A minibinder against an archaeal lipoate–protein ligase

The target was lipoate–protein ligase from a Candidatus Bathyarchaeota archaeon.

Target sequence: MKIRALDLLKGGKKLGRAVYKVKGGKLIKVQLTSEDKKIKSIKIMGDFFLHPEEVIDDIEQTLEGHLLDEQELSRLIREVLASKKAVSLGVSPEDFARCIMMAGEKNE

Starting binder: PIYYFRWEDGTPATEKDTRIASRALNRKLKEKGISADDVVKVTLRPLDEQGNDAYVEYELKSGRKMLALIENWKELQ

Here is the predicted structure of the unmutated complex.
């Protein structure tokens, strides 16, 4: 199978969004762009407790360039939270990762 | 504080919708210790197609965007 230049350009960048209601009344919203199944840019918003709030920027920056892989994303988020001694209430690294995967492209 | 809510498509929220959303937002701001004066933009969005829940997207002077969930939106109408 040959890859045409137009197919690479068309399929190279994708914009995705998801809003995920976590059990217990918290909300995560993700907007991302991806290329070759890797996160190119990501913004994470929500109705959750994260202290210090600036850690969300650290999470976003850490995830750039990584594959859309639920387990790996969860691991990376957990490591950032631990290294920053952050407090997250009502949402888990797994919840963030799930919402990110939802925002990424899904095959149906 | 008085907010000018609009839906994602730019449609102005009704007075009733604005009252409900403002109350939810003010409660969230109090919980987080955020002054209403720091809120520069608010948008109202349905969470699902049926409108059972909704949420506010609010932007602070810092540029940070945050959310406030409005559970049971349809029932509050």
């Amino acid at each position: 199978m040959k890859i045409r230049a137009l197919d690479l350009l068309k399929g190279g960048k994708k914009l995705g969004r998801a809003v995920y209601k976590v059990k217990g009344g918290k909300l995560i919203k993700v907007q991302l762009t991806s290329e070759d199944k890797k996160i190119k840019s990501i913004k994470i918003m929500g109705d959750f407790f994260l202290h210090p709030e600036e850690v969300i920027d650290d999470i976003e920056q850490t995830l750039e360039g990584h594959l859309l892989d639920e387990q790996e994303l969860s691991r990376l988020i957990r490591e950032v939270l631990a290294s920053k001694k952050a407090v997250s209430l009502g949402v888990s690294p797994e919840d963030f990762a799930r919402c990110i995967m939802m925002a990424g492209e899904k095959n149906e | 504080p008085i907010y000018y809510f609009r839906w994602e498509d730019g449609t102005p929220a009704t007075e009733k919708d604005t009252r409900i959303a403002s109350r939810a937002l003010n409660r969230k701001l109090k919980e987080k210790g955020i002054s209403a004066d720091d809120v520069v933009k608010v948008t109202l969005r349905p969470l699902d197609e049926q409108g059972n829940d909704a949420y506010v997207e609010y932007e602070l002077k810092s540029g940070r965007k945050m959310l406030a969930l409005i559970e049971n939106w349809k029932e509050l109408q």

All structures and changes in binding described here were predicted by computation, and none was measured.

Step 1 combined the binder mutations E57I, R64K and E71Q. The original residues formed salt bridges with the target's K29, D57 and K21, respectively. With these in place, the binder was predicted to fall far short of the reference, the best design so far and at this point the starting one. It could not be placed reliably on the target. Disrupted charge pairing was a likely cause, though no single mutation could be blamed.

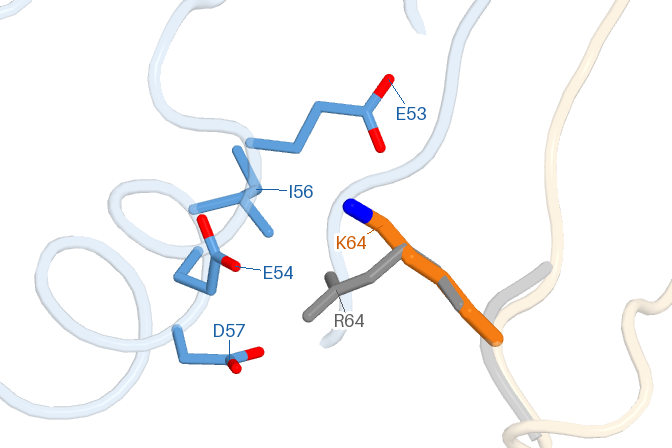
R64K overlaid on the reference pose near target E53, E54, I56 and D57, with the old side chain gray, the new one orange and target residues blue. The close-ups each come from a single predicted structure, whose polar contacts are dashed; the description keeps to bonds found in a majority of the models.

Step 2 was L67M, in the binder's third strand. The leucine lay against target L27, K29, M45, G46 and D47, and shared a backbone hydrogen bond with G46. The predicted grip loosened. Methionine kept most of those neighbors but lost D47 and the backbone bond, while binder Y55 lost its hydrogen bond to target K29. The branched leucine probably seated the strand better than a flexible chain could.

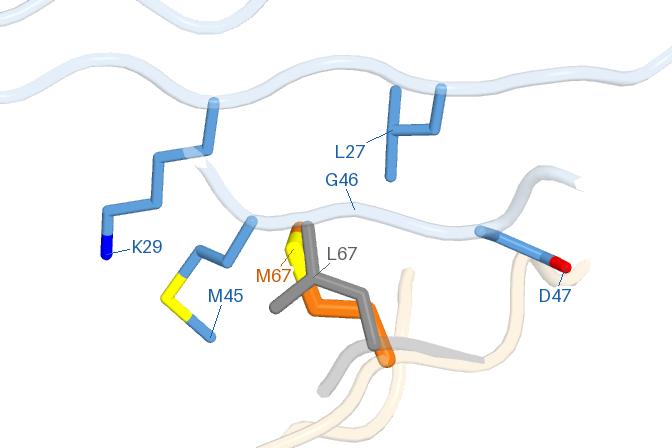
L67M beside target L27, K29, M45, G46 and D47.

Step 3 introduced D53N, L69T and E71R. Binder D53 and E71, both in loops, paired with target K21, while L69 touched target G25 and hydrogen-bonded through its backbone to D47. Predicted affinity fell sharply, and no dependable complex emerged. Taking away the lysine's acidic partners and adding an arginine may have made that region repulsive, but the threonine could also have contributed.

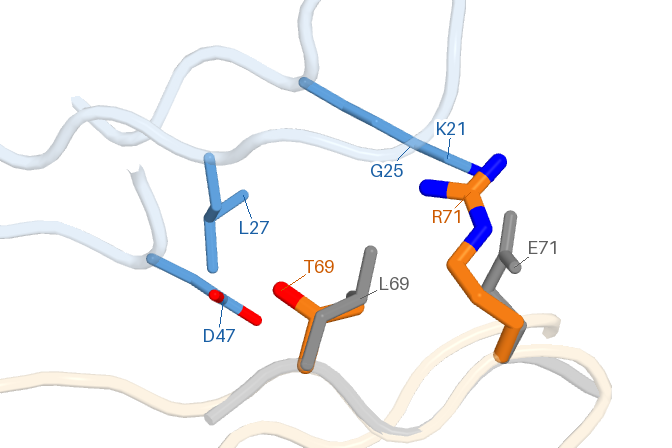
L69T and E71R overlaid on the reference pose near target K21, G25, L27 and D47.

Step 4, L67F, again replaced the leucine lying across the target's L27 and M45. This variant was a much weaker binder in the model, and its position on the target was uncertain. Phenylalanine is hydrophobic too, so the likely problem was a rigid ring too bulky for a site where the backbones must approach closely.

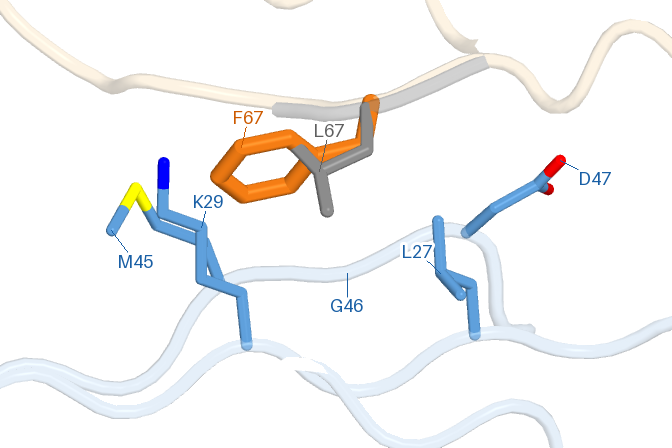
L67F overlaid on the reference pose among target L27, K29, M45, G46 and D47.

Step 5 was R27K, at a position in the binder's helix that made no lasting contact. The complex was predicted to form about as readily as before. Lysine also stayed clear of the target, although binder Y55 gained contact with target K29. Keeping the same charge away from the interface apparently mattered little, and the reference stayed unchanged.

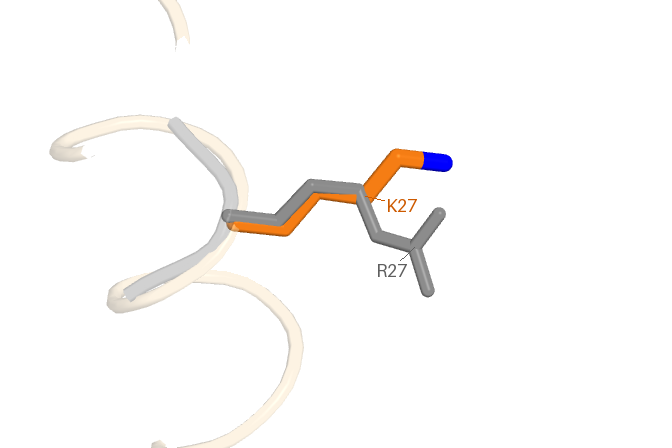
R27K, with no target residue close enough to be drawn.

Step 6, E57S, replaced the glutamate in the binder's second strand that paired with target K29. For predicted binding, this was very harmful, and the model found no convincing placement. Serine has neither the charge nor the reach of glutamate, which suggested that this salt bridge was an anchor.

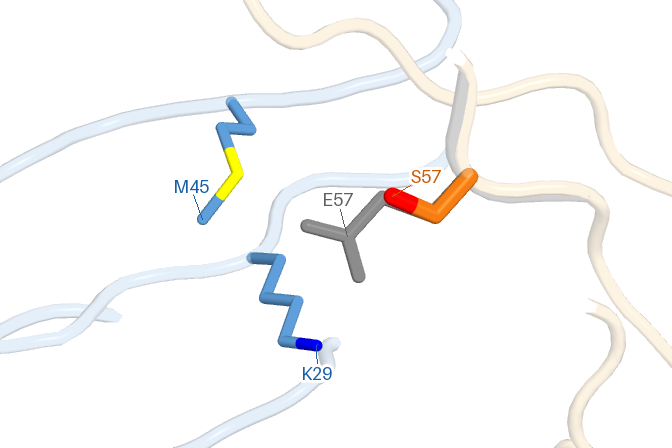
E57S overlaid on the reference pose near target K29 and M45.

Step 7 put lysine in place of the same partner of target K29. With E57K, the binder appeared to underperform the reference badly, again without a well-defined complex. Lysine restored length but would have set like charges face to face. Taken with the serine result, this pointed to a need for an acid here.

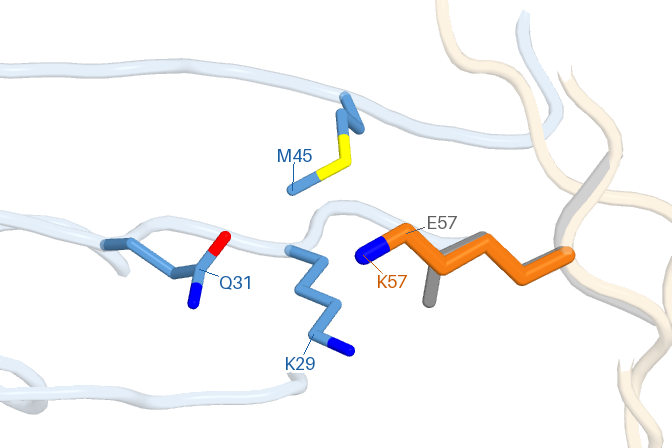
E57K overlaid on the reference pose near target K29, Q31 and M45.

Step 8 was T43E, in the binder's first strand, where threonine had no consistent contact with the target. The modelled grip tightened, and this variant became the reference. Glutamate made no consistent contact either, so direct interactions did not explain the gain. Extra negative charge may have suited the basic target surface around R17 and K29 from a distance.

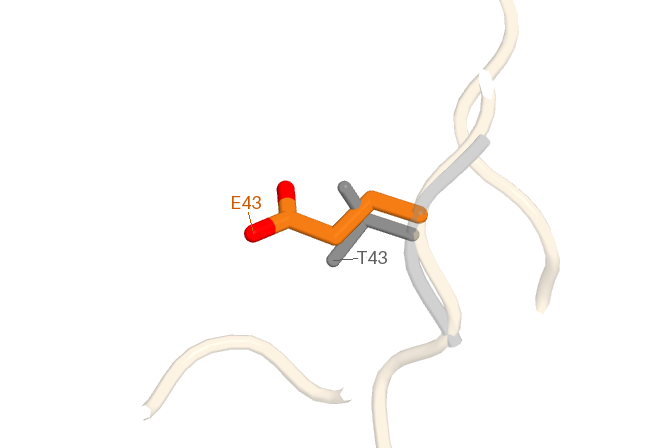
T43E, with no target residue within drawing range.

Step 9, K28H, changed a lysine in the binder's helix that rested against target D47 and formed a salt bridge with it. Computed affinity fell. Histidine still touched D47, but the bridge was gone, and binder L67 lost contact with target K29 and D47. A shorter, mostly neutral side chain probably held this edge of the interface less well.

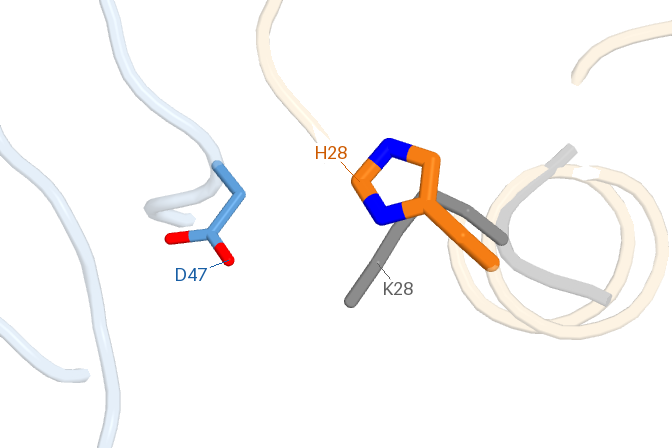
K28H beside target D47.

Step 10 tested L69T alone. In the current reference, this leucine touched target G25 and L27, and its backbone bonded to D47. The variant was predicted to be a weaker binder. Threonine kept the backbone bond and added a hydrogen bond to D47, but no longer reached G25 or L27, and binder K28, L67 and E71 also lost some contact. The polar gain seemingly did not repay the lost nonpolar coverage.

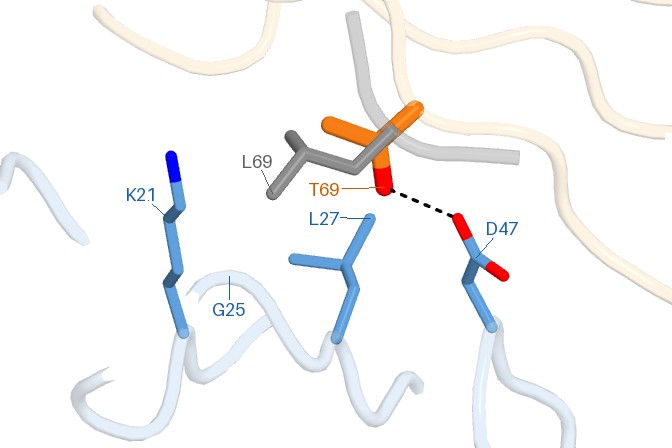
L69T near target K21, G25, L27 and D47.

Step 11 combined K28Q, L47A and R64I. Binder K28 and R64 paired with target D47 and D57, respectively, and the loop residue L47 covered target V19, K21 and L27. In the model, the complex formed far less readily. Glutamine offered D47 a hydrogen bond in place of the salt bridge, alanine only grazed V19, and isoleucine made no lasting contact. Binder L69 gained contact with target D47, but L67 lost it, along with target L27. Charge pairing and hydrophobic coverage had both eroded, and their costs could not be separated.

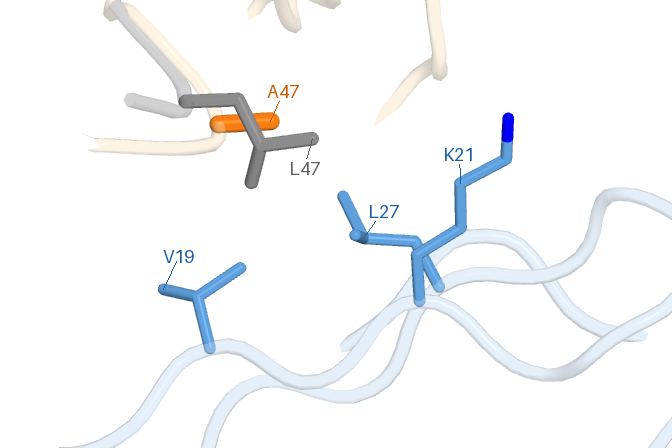
L47A beside target V19, K21 and L27.

Step 12 isolated R64K, at the third-strand arginine that paired with target D57. It was strongly detrimental to predicted binding and left the binder's placement unresolved. Since the charge was preserved, the site probably depended on arginine's longer reach and its flat guanidinium group, which can engage both oxygens of a carboxylate.

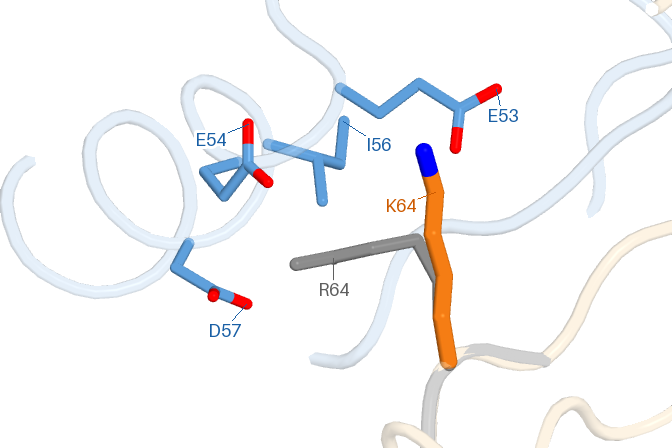
R64K overlaid on the reference pose near target E53, E54, I56 and D57.

Step 13 was E8R, in a binder loop with no steady hold on the target. With it in place, the binder was predicted to do far worse than the reference. Arginine made no steady contact either, so the contacts gave no explanation. Target R17 lay nearby, however, and reversing the charge may have introduced repulsion.

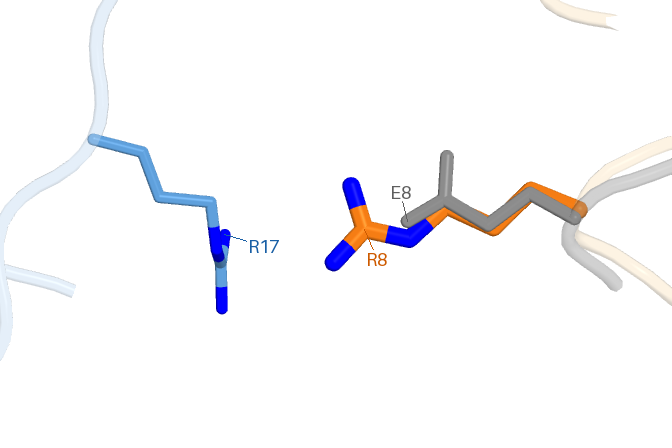
E8R near target R17.

Step 14, L67E, put an acid in place of the leucine spanning target L27, K29, M45, G46 and D47. The predicted grip loosened greatly. Glutamate held on only at G46, touching it and hydrogen-bonding to its backbone. Binder Y55 lost its bond to target K29, though L69 gained contact with target K21. However useful acids were elsewhere, a carboxylate seemed poorly suited to covering leucine and methionine next to an aspartate.

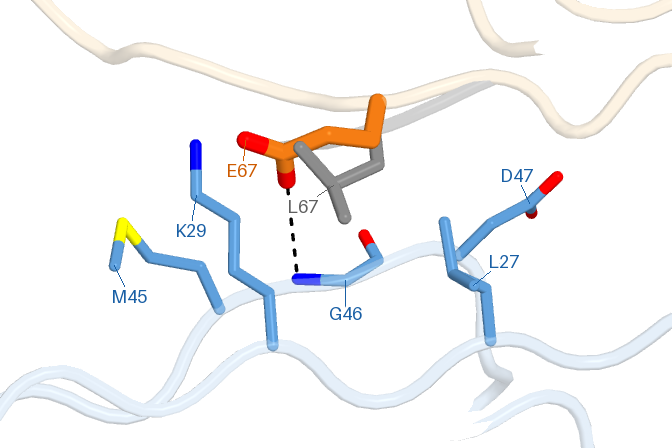
L67E among target L27, K29, M45, G46 and D47.

Step 15 was R45G. This arginine, in the binder's first strand, sat close to the like charges of target R17 and K29. Predicted affinity rose, and the mutation joined T43E in the reference. Glycine made no lasting contact itself, but binder E8 now formed a salt bridge with target K29, Y55 hydrogen-bonded to target R17, and E57 lay against target M45. Removing the arginine probably relieved repulsion and gave its neighbors room to engage.

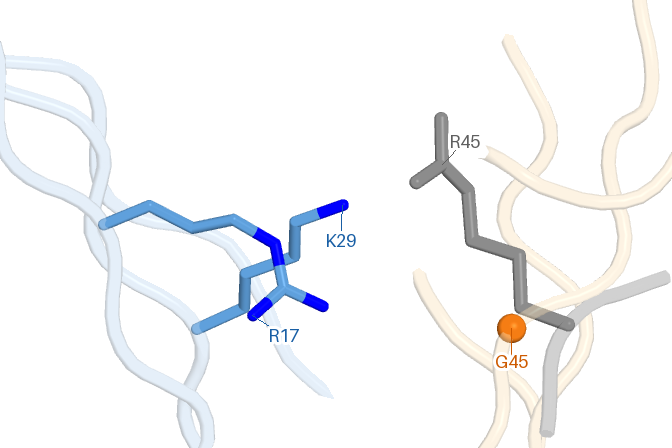
R45G near target R17 and K29.

Step 16, E49P, changed a binder loop residue that had no persistent target contact. The variant was a weaker binder by prediction. Proline gained no such contact, while binder L67 lost touch with target D47 and L69 lost its backbone bond to it. Constraining the loop may have shifted the binder's sheet slightly against the target.

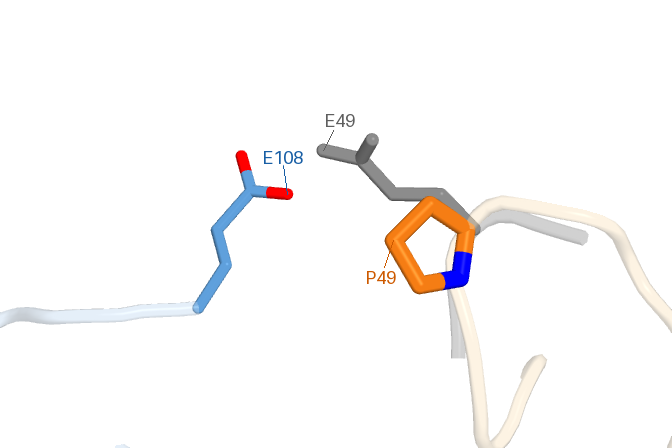
E49P near target E108.

Step 17 was L69W, replacing the leucine that touched target G25 and L27 and bonded through its backbone to D47. The complex was predicted to form much less readily. Tryptophan lay against target K21 and L27, without the G25 contact or the backbone bond. Binder K28 and D53 lost their salt bridges, and binder L47 lost contact with target K21. The large indole may have crowded its surroundings, though that remained uncertain.

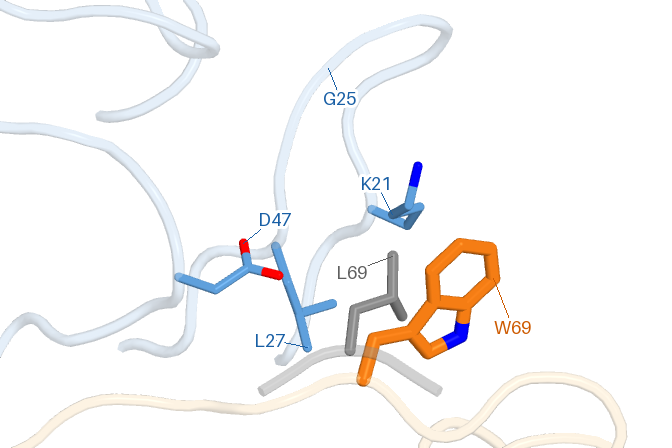
L69W near target K21, G25, L27 and D47.

Step 18 combined L47V, M66Q and L69Y. Binder L47 covered target V19, K21 and L27, M66 only brushed target G46 and E53, and L69 sat by target G25, L27 and D47. The set was beneficial for predicted binding and was carried into the reference. Valine retained V19 and L27, glutamine stayed as peripheral as methionine, and tyrosine lay against K21 and L27. The backbone bond at 69, the salt bridges of binder K28 and D53, and the contact of L67 with target D47 all disappeared. Tryptophan had shed those same polar links, so their loss alone could not explain its result. A smaller ring with a smaller neighbor at 47 may have fitted better, but none of these mutations was tested alone.

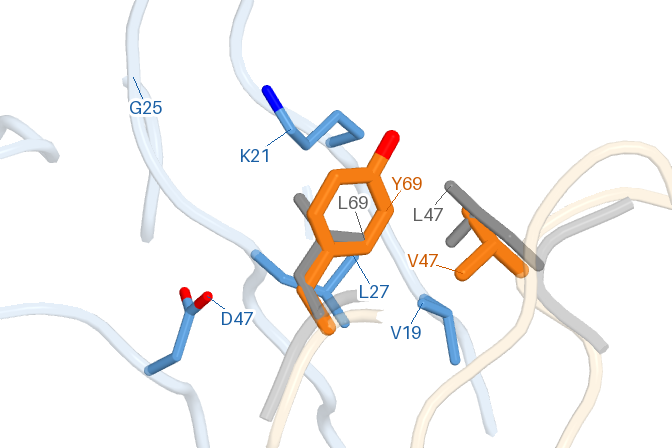
L69Y and L47V near target V19, K21, G25, L27 and D47.

Step 19 introduced E8Y, Y55E and L67N. By then binder E8 paired with target R17 and K29, Y55 hydrogen-bonded to both while lying against V19, L27 and K29, and L67 covered target L27, M45 and G46. The binder was predicted to fall well behind the reference, and could no longer be positioned with confidence. Losing the salt bridges and central nonpolar contacts together was the likely cause, with each mutation's share unknown.

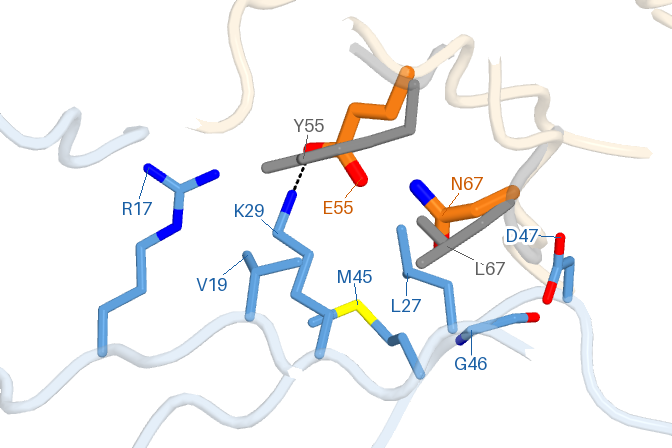
L67N and Y55E overlaid on the reference pose near target R17, V19, L27, K29, M45, G46 and D47.

The best design was that of step 18, carrying T43E, R45G, L47V, M66Q and L69Y. It was predicted to bind far better than the starting design, with a confidently modelled interface.

Final binder: PIYYFRWEDGTPATEKDTRIASRALNRKLKEKGISADDVVKVELGPVDEQGNDAYVEYELKSGRKQLAYIENWKELQ

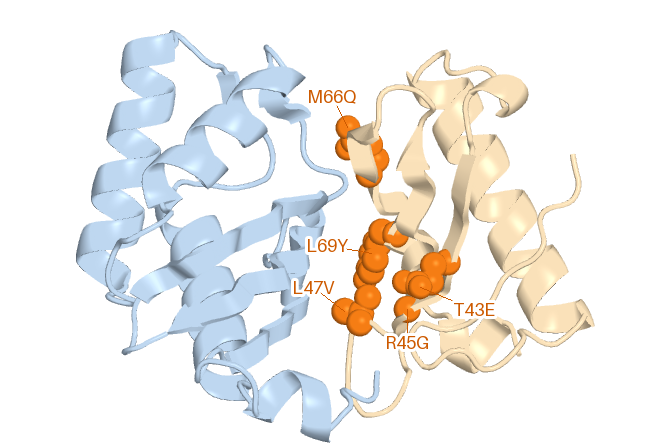
The final complex, with the target pale blue, the binder pale orange and side chains that differ from the start as orange spheres.

The predictions favored a binder that covered the target's V19, L27 and M45 with well-fitted nonpolar groups. Leucine at binder position 67, with its backbone bonded to target G46, outperformed methionine, phenylalanine and glutamate. Binder V47, Y55 and Y69 extended that coverage, and K65 lay against target M45. The support for V47 and Y69 came only from a combined change, while threonine or tryptophan alone at 69 was disfavored.

Around this patch, the predictions favored matching the target's charges: glutamates at binder positions 8 and 57 facing the basic R17 and K29 region, Y55 hydrogen-bonding to both, and arginine specifically at 64 for target D57. An acid at binder position 43 also helped, without direct contact. The things to avoid were positive charge at 8, 45 or 57, bulk or charge at 67, and proline at 49. The salt bridges to target D47 and K21 appeared more negotiable, since the best design did without them.